The site on this STAS/SEC14 domain-containing protein poses a mixed chemical problem: a binder must cover a broad spread of aromatic and aliphatic side chains while accommodating the charged groups among them. The starting design is a 90-residue minibinder with four helices. All structures and binding effects here are model predictions, and experiments might show otherwise.

Target sequence: MIEYRNNPNNNIVEISVEGKITEADFDHVIAQLKADIEKHGKLRILEEIRSFTGIDPIALWKDVRFGFAHVNDFTHAAVVADAKWMRTFAEAVSSVLSVEVKAFEASQIEAARTWLMNI

Starting binder and first lead: SNKKLKFFNLTFDILAAYASSPEGQTEEGKKIIIETLEEAIDIAEELKDENKKGMELLIKILKAFLKAVKNGFDEEEIEKFAEELEEIKN

Predicted starting complex, target first:
């Protein structure tokens, strides 16, 4: 399941992942992302990984393709995840990208929201 | 005219989350991750003409991830991967 939240007052979107991501879940989120990109230009995004258990392989492949196609449509990304190596990975990818990435532990989701709001 | 700038600049958050997930830790899951990483590397290789320095570094990161998964992606391999990522960052 993917939950998608946007805010009519700014260009911040939030995605929360819990359980398994199906192809249909991914397609719905991508459609919403594309619509918000068209409306606002560039986005700031919060990605929260709660209790992720799996993903349909086709959705994973689409996710990689979407990221490559839309990397310039994001300026900042807050990644909320508990695994330290995932936070290190996000930071390493940030060092070669135009997107500023900051990683947060699950308990710090409000700090992640505050960081995105104060840009 | 709109710019369709395909500059490779990504958080690979979903791929990383999958690699840590129960399904991603299975042998079938690792095969899926390997195939996805190989595709991502191929795309980055194609885009070196647009951003050679950035894509070379991204490919280095993705190859380190690929190596860790091919070696079993256990705690020891994840630690080695994280150390490689810190070196690439610096």
């Amino acid at each position: 399941m993917i939950e998608y939240r946007n805010n009519p007052n700014n260009n911040i979107v939030e995605i929360s992942v819990e359980g398994k991501i199906t192809e249909a879940d991914f397609d719905h989120v991508i459609a919403q992302l594309k619509a918000d990109i068209e409306k606002h230009g560039k986005l700031r995004i919060l990605e929260e990984i709660r209790s992720f258990t799996g993903i349909d392989p086709i959705a994973l492949w689409k996710d990689v393709r979407f990221g490559f196609a839309h990397v310039n449509d994001f300026t900042h990304a807050a990644v909320v995840a508990d695994a330290k190596w995932m936070r290190t990975f996000a930071e390493a990818v940030s060092s070669v990208l135009s997107v500023e990435v900051k990683a947060f532990e699950a308990s710090q989701i409000e700090a992640a929201r505050t960081w995105l709001m104060n840009i | 005219s709109n710019k369709k700038l395909k500059f490779f600049n990504l958080t690979f958050d979903i791929l990383a989350a999958y690699a840590s997930s129960p399904e991603g830790q299975t042998e079938e899951g690792k095969k899926i991750i390997i195939e996805t990483l190989e595709e991502a590397i191929d795309i980055a290789e194609e885009l070196k003409d647009e951003n050679k320095k950035g894509m070379e570094l991204l490919i280095k990161i993705l190859k380190a991830f690929l190596k860790a998964v091919k070696n079993g992606f256990d705690e020891e391999e994840i630690e080695k991967f994280a150390e490689e990522l810190e070196e690439i960052k610096n």

## Mutant 1

F7M+L10F+I32L is a better predicted binder than the start and becomes the current lead. Binder Leu10 on helix 1 has no steady partner, whereas Phe10 reaches target Ile15 and Glu47. On helix 2, Leu32 keeps target Pro57 and adds Leu60. The added burial may outweigh the loop's loosened hold on target Val71 at Met7, though no edit is tested alone.

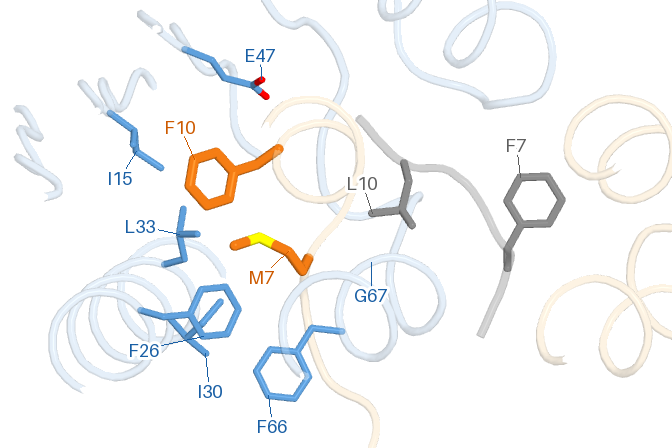
F7M+L10F near target Ile15, Glu47 and Gly67, with old side chains in gray (overlaid on the new pose), new ones in orange and target residues in blue. The close-ups each come from a single predicted structure, whose polar contacts are dashed; a bond that most other predictions lack is treated as absent in the text.

## Mutant 2

D13T+L57I+A82G leaves predicted binding about level, so the current lead stays. Binder Thr13 replaces a like-charge encounter with target Glu47 by a hydrogen bond, Ile57 still meets target Val96, and position 82 remains peripheral. Removing the apparent repulsion brings no net gain in this combination.

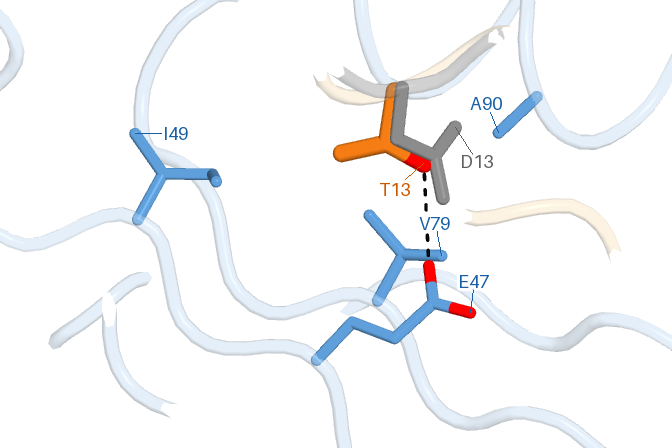
D13T beside target Glu47, Ile49 and Val79.

## Mutant 3

By the model, K6F+E23T+M55L is less likely to bind than the current lead. Binder Phe6 gains target Val71 and Asn72, but shortening loop residue Glu23 gives up target Gly54 and a hydrogen bond to the Ile55 backbone. Binder Thr11 also loses target Gly67, while position 55 stays off the interface. Lost backbone bonds may outweigh the new packing.

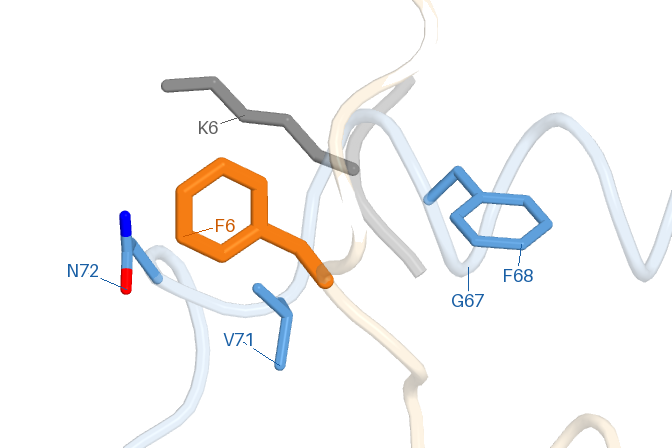
K6F near target Val71 and Asn72, with the old binder overlaid.

## Mutant 4

F12R+L47V makes a poorer predicted binder and is dropped. Binder Phe12 lies against target Phe68 and Phe89; arginine keeps only the latter ring and brings a charge beside target Ala90 and Val93, probably a poor match. The shorter binder Val47 also lets go of target Phe68.

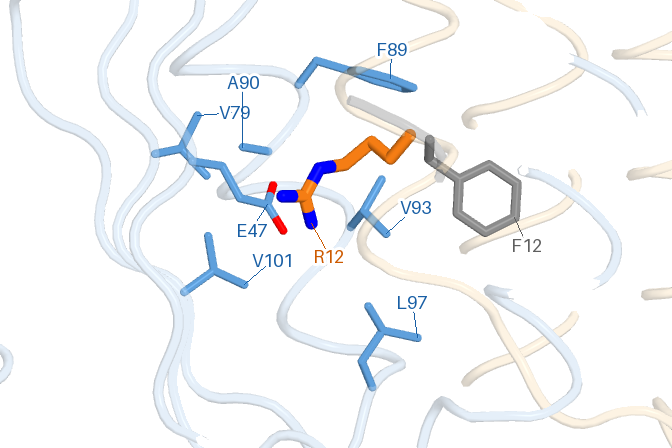
F12R among target Phe89, Ala90 and Val93.

## Mutant 5

With T11R+K89V, binding is less likely by the model, and the current lead stands. Binder Arg11 forms salt bridges with target Glu47 and Asp63 but forfeits threonine's hydrogen bonds to the target backbone at Asp63 and Gly67. On helix 4, Val89 cannot keep lysine's salt bridge with target Glu91. The new charge pairs apparently fail to compensate.

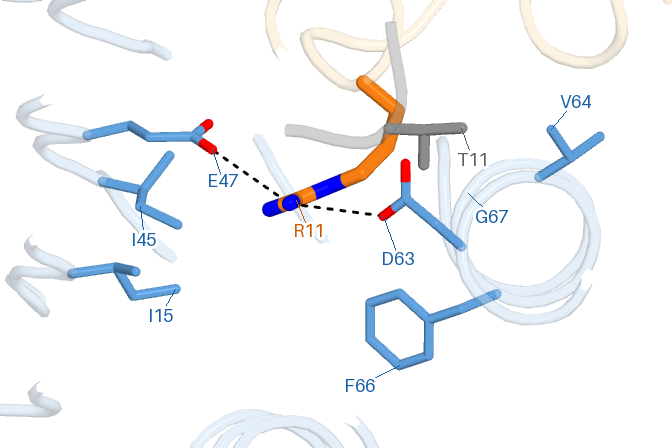
T11R near target Glu47, Asp63 and Gly67.

## Mutant 6

E35D+T36V+G54N is more likely to bind, by the model, and takes over as the current lead. Binder Asp35, Val36 and the unchanged Leu32 all gain target Trp61, while Asn54 settles against target Val96, which glycine only grazes. Valine swaps threonine's hydroxyl for a methyl, plausibly suiting the nonpolar target Leu60 and Val64.

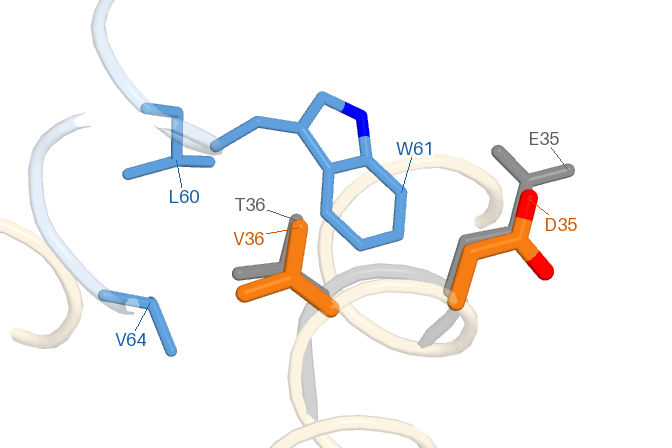
E35D+T36V beside target Leu60, Trp61 and Val64.

## Mutant 7

N9I+L32V+K89L is a poorer predicted binder than the current lead. Binder Ile9 turns glancing contacts into packing against target Leu97 and Val101. However, Val32 withdraws from target Pro57 and Trp61, and Leu89 sacrifices the salt bridge to target Glu91. Either loss could contribute.

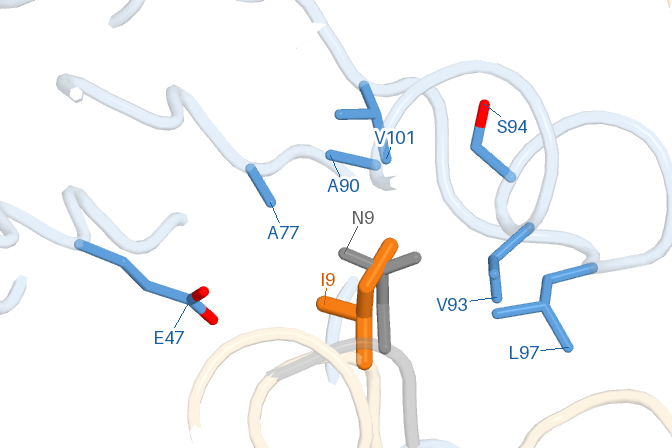
N9I near target Leu97 and Val101.

## Mutant 8

F8N+A40M yields a better predicted binder, and both edits are carried forward. In the binder's opening loop, Asn8 keeps target Phe74 and trades Phe66 for Gly67. Met40 meets target Val64 where alanine meets Phe68, and binder Phe12 shifts from target Phe68 to Leu97. The benefit may come from this wider repacking.

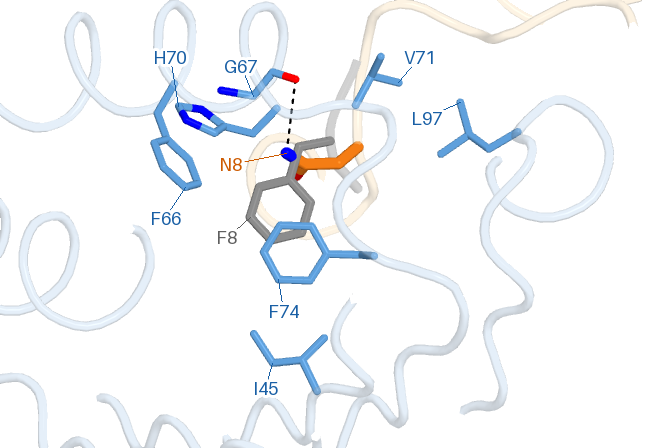
F8N near target Phe66, Gly67 and Phe74.

## Mutant 9

The model finds N54L+F65A+F81Y far less likely to bind than the current lead. Binder Phe81 rests on target Trp85 and Phe89, but Tyr81 has no stable contact. Ala65 offers target Phe89 much less surface, and Leu54 only brushes target Val96. Removing one ring and adding a hydroxyl to another probably upsets this aromatic cluster.

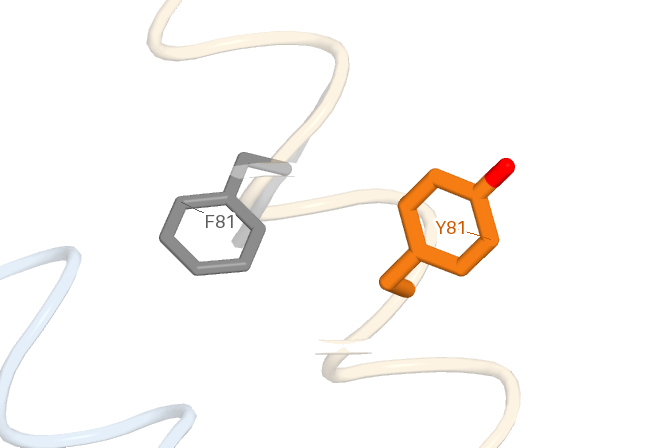
F81Y with the old binder overlaid and no target residue near enough to draw.

## Mutant 10

M7S+Y18F+E23N is about as likely to bind as the current lead, by the model, and is not kept. Binder Phe18 retains all of tyrosine's partners, suggesting the hydroxyl is dispensable. Asn23 loses the salt bridge to target Lys20 but preserves the backbone bond with target Thr53. Ser7 exchanges packing on target Phe68 for a hydrogen bond to the Gly67 backbone.

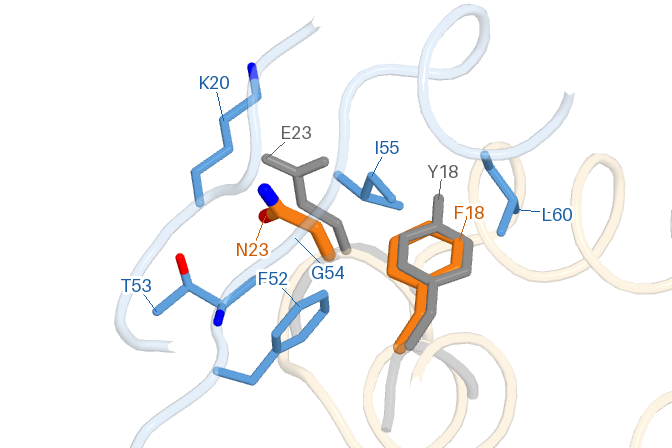
Y18F+E23N near target Lys20, Phe52, Thr53 and Leu60.

## Mutant 11

D35N+A82L+E86M is a much poorer predicted binder and is set aside. Binder Leu82 reaches target Thr88 and Phe89, Met86 moves from target Thr88 to Ala92, and Asn35 nearly leaves target Trp61. Binder Phe81 also loses target Trp85, so extra bulk on helix 4 may displace existing packing.

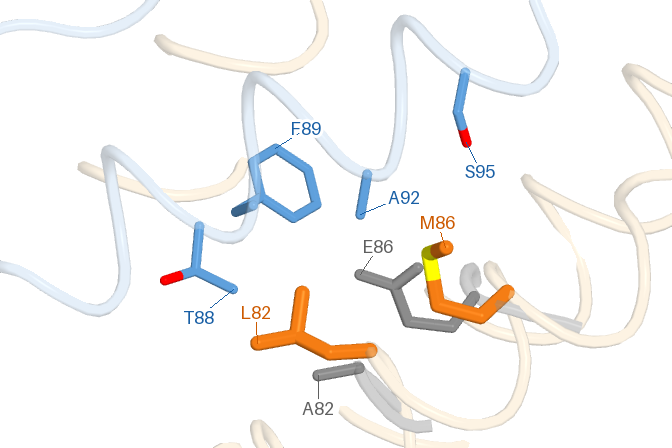
A82L+E86M near target Thr88, Phe89 and Ala92, with the old binder overlaid.

## Mutant 12

For L57F+I61G+F73Y, modelled binding is far less likely, and the current lead stays. Binder Ile61 on helix 3 covers target Phe89, Ala92 and Val93; glycine abandons them and may also destabilize the helix. Phe57 only skims target Val96, and Tyr73 loses target Trp85, so the damage may be shared.

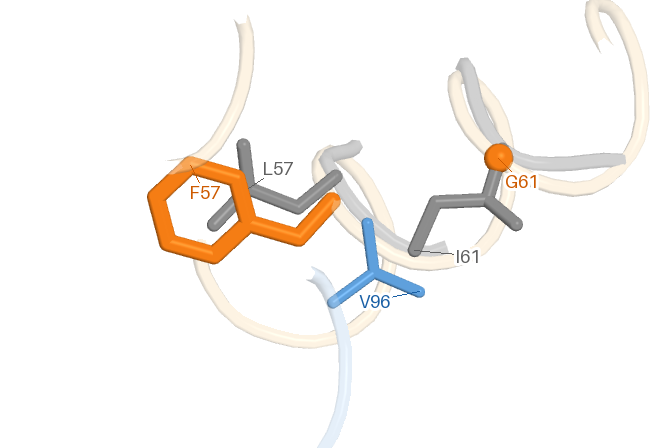
L57F+I61G near target Val96, with the old binder overlaid.

## Mutant 13

F12T+F81W gives a far poorer predicted binder than the current lead. Binder Thr12 keeps target Phe89 and Val93 but falls short of Leu97, while Trp81 retains phenylalanine's partners. Binder Ser20 loses its hydrogen bond to target Trp85. Reduced burial or crowding is plausible, but these modest contact changes do not fully explain so large a drop.

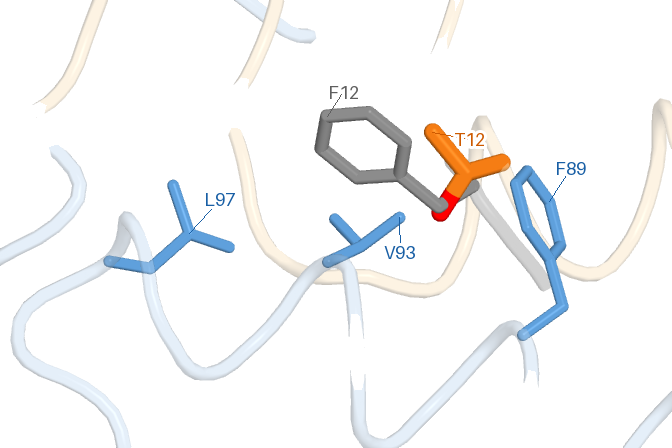
F12T beside target Phe89, Val93 and Leu97.

## Mutant 14

T11V+D13T+L32V makes little difference to predicted binding, leaving the current lead in place. Binder Val11 packs against target Asp63 and Val64 without threonine's hydrogen bond, Thr13 again bonds to target Glu47, and Val32 keeps only target Pro57. Gains and losses may cancel, and valine at 32 is evidently tolerable here.

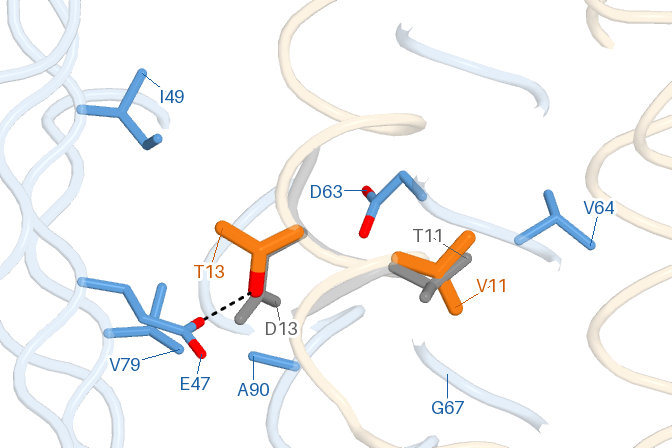
T11V+D13T near target Glu47, Ile49, Asp63 and Val64.

## Mutant 15

N8L+T11L+S21N is much less likely to bind, by the model, and is dropped. Binder Leu8 loses target Phe74, and Leu11 lacks the bond to target Asp63, although Asn21 gains one to the target Phe52 backbone. Since valine is tolerated at 11, leucine's size is a likelier problem than the missing hydroxyl. Binder Tyr18 also slips off target Gly54 and Leu60.

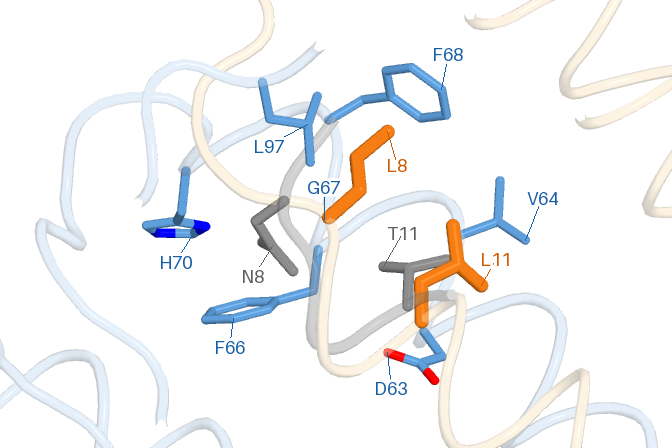
N8L+T11L near target Asp63, Val64 and Gly67.

## Mutant 16

Against the current lead, N9D+Y18R+E86D is a far poorer predicted binder. Binder Asp9 puts another negative charge near target Glu47. Arg18 keeps target Phe52 but loses the ring's contacts with Gly54, Ile55 and Leu60, and Asp86 scarcely reaches target Thr88. Repulsion and lost packing could both contribute.

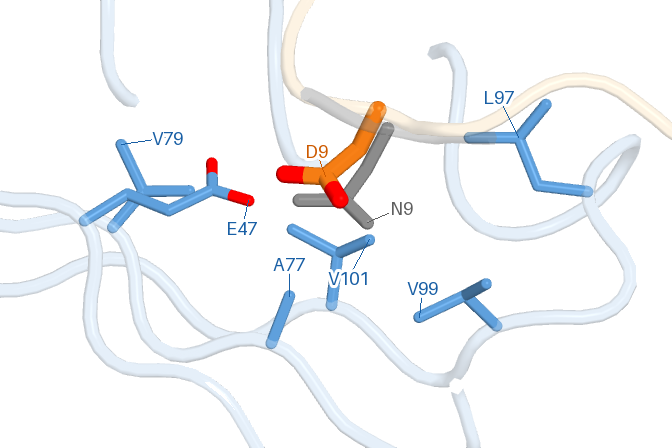
N9D near target Glu47 and Val101.

## Mutant 17

N8F+Y18F+L32I is a comparable predicted binder, so the current lead is retained. Binder Phe8 adds target Leu33, Ile45 and Phe66, Phe18 again matches tyrosine's contacts, and Ile32 gives up target Leu60 and Trp61. Richer loop packing may simply offset thinner coverage by helix 2.

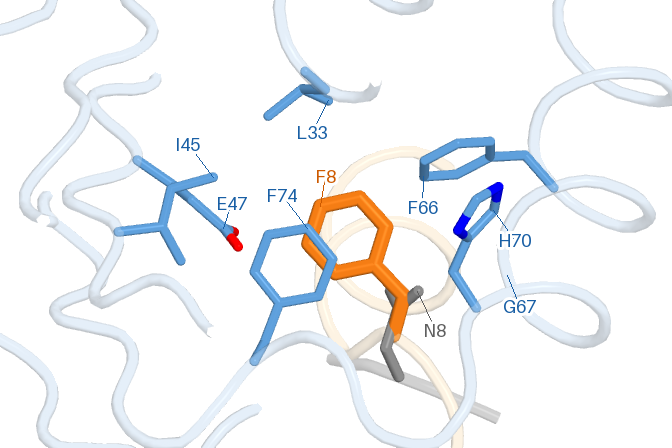
N8F among target Leu33, Ile45, Phe66 and Phe74.

## The resulting design

The best design is mutant 8, which carries F7M+F8N+L10F+I32L+E35D+T36V+A40M+G54N and is a far better predicted binder than the start.

Final sequence: SNKKLKMNNFTFDILAAYASSPEGQTEEGKKLIIDVLEEMIDIAEELKDENKKNMELLIKILKAFLKAVKNGFDEEEIEKFAEELEEIKN

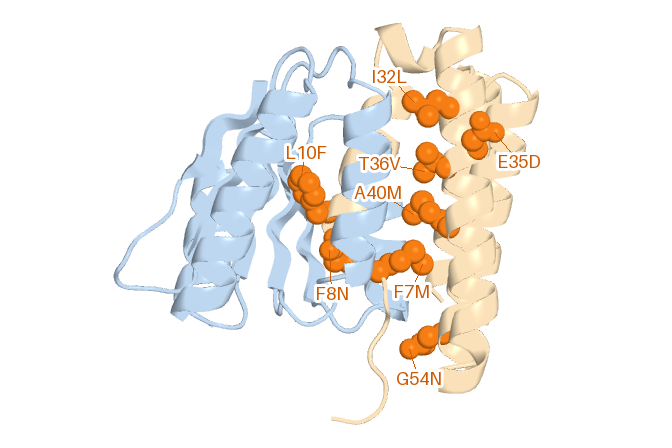
The final complex, with the target in pale blue, the binder in pale orange and side chains changed from the start as orange spheres.

The predictions favor close nonpolar coverage of the target stretch from Trp85 to Leu97, supplied by binder Phe12, Ile61, Phe65, Phe73 and Phe81, with a small residue at 82. At its edge, they favor binder Lys89 paired with target Glu91. Target Leu60, Trp61 and Val64 suit aliphatic side chains at binder 32, 36 and 40. Binder 18 does well as tyrosine or phenylalanine against target Phe52 and Leu60, 10 as phenylalanine against target Ile15, and 11 as compact threonine or valine. Binder positions 7, 8, 13 and 23 allow some variety.

Because every mutant combines edits, these preferences remain inferences. The predictions argue against arginine at binder 11, 12 or 18, an acid at 9, shrinking 12, 61 or 65, and enlarging 81 or 82. They favor keeping the established aromatic packing intact over adding contacts at its expense.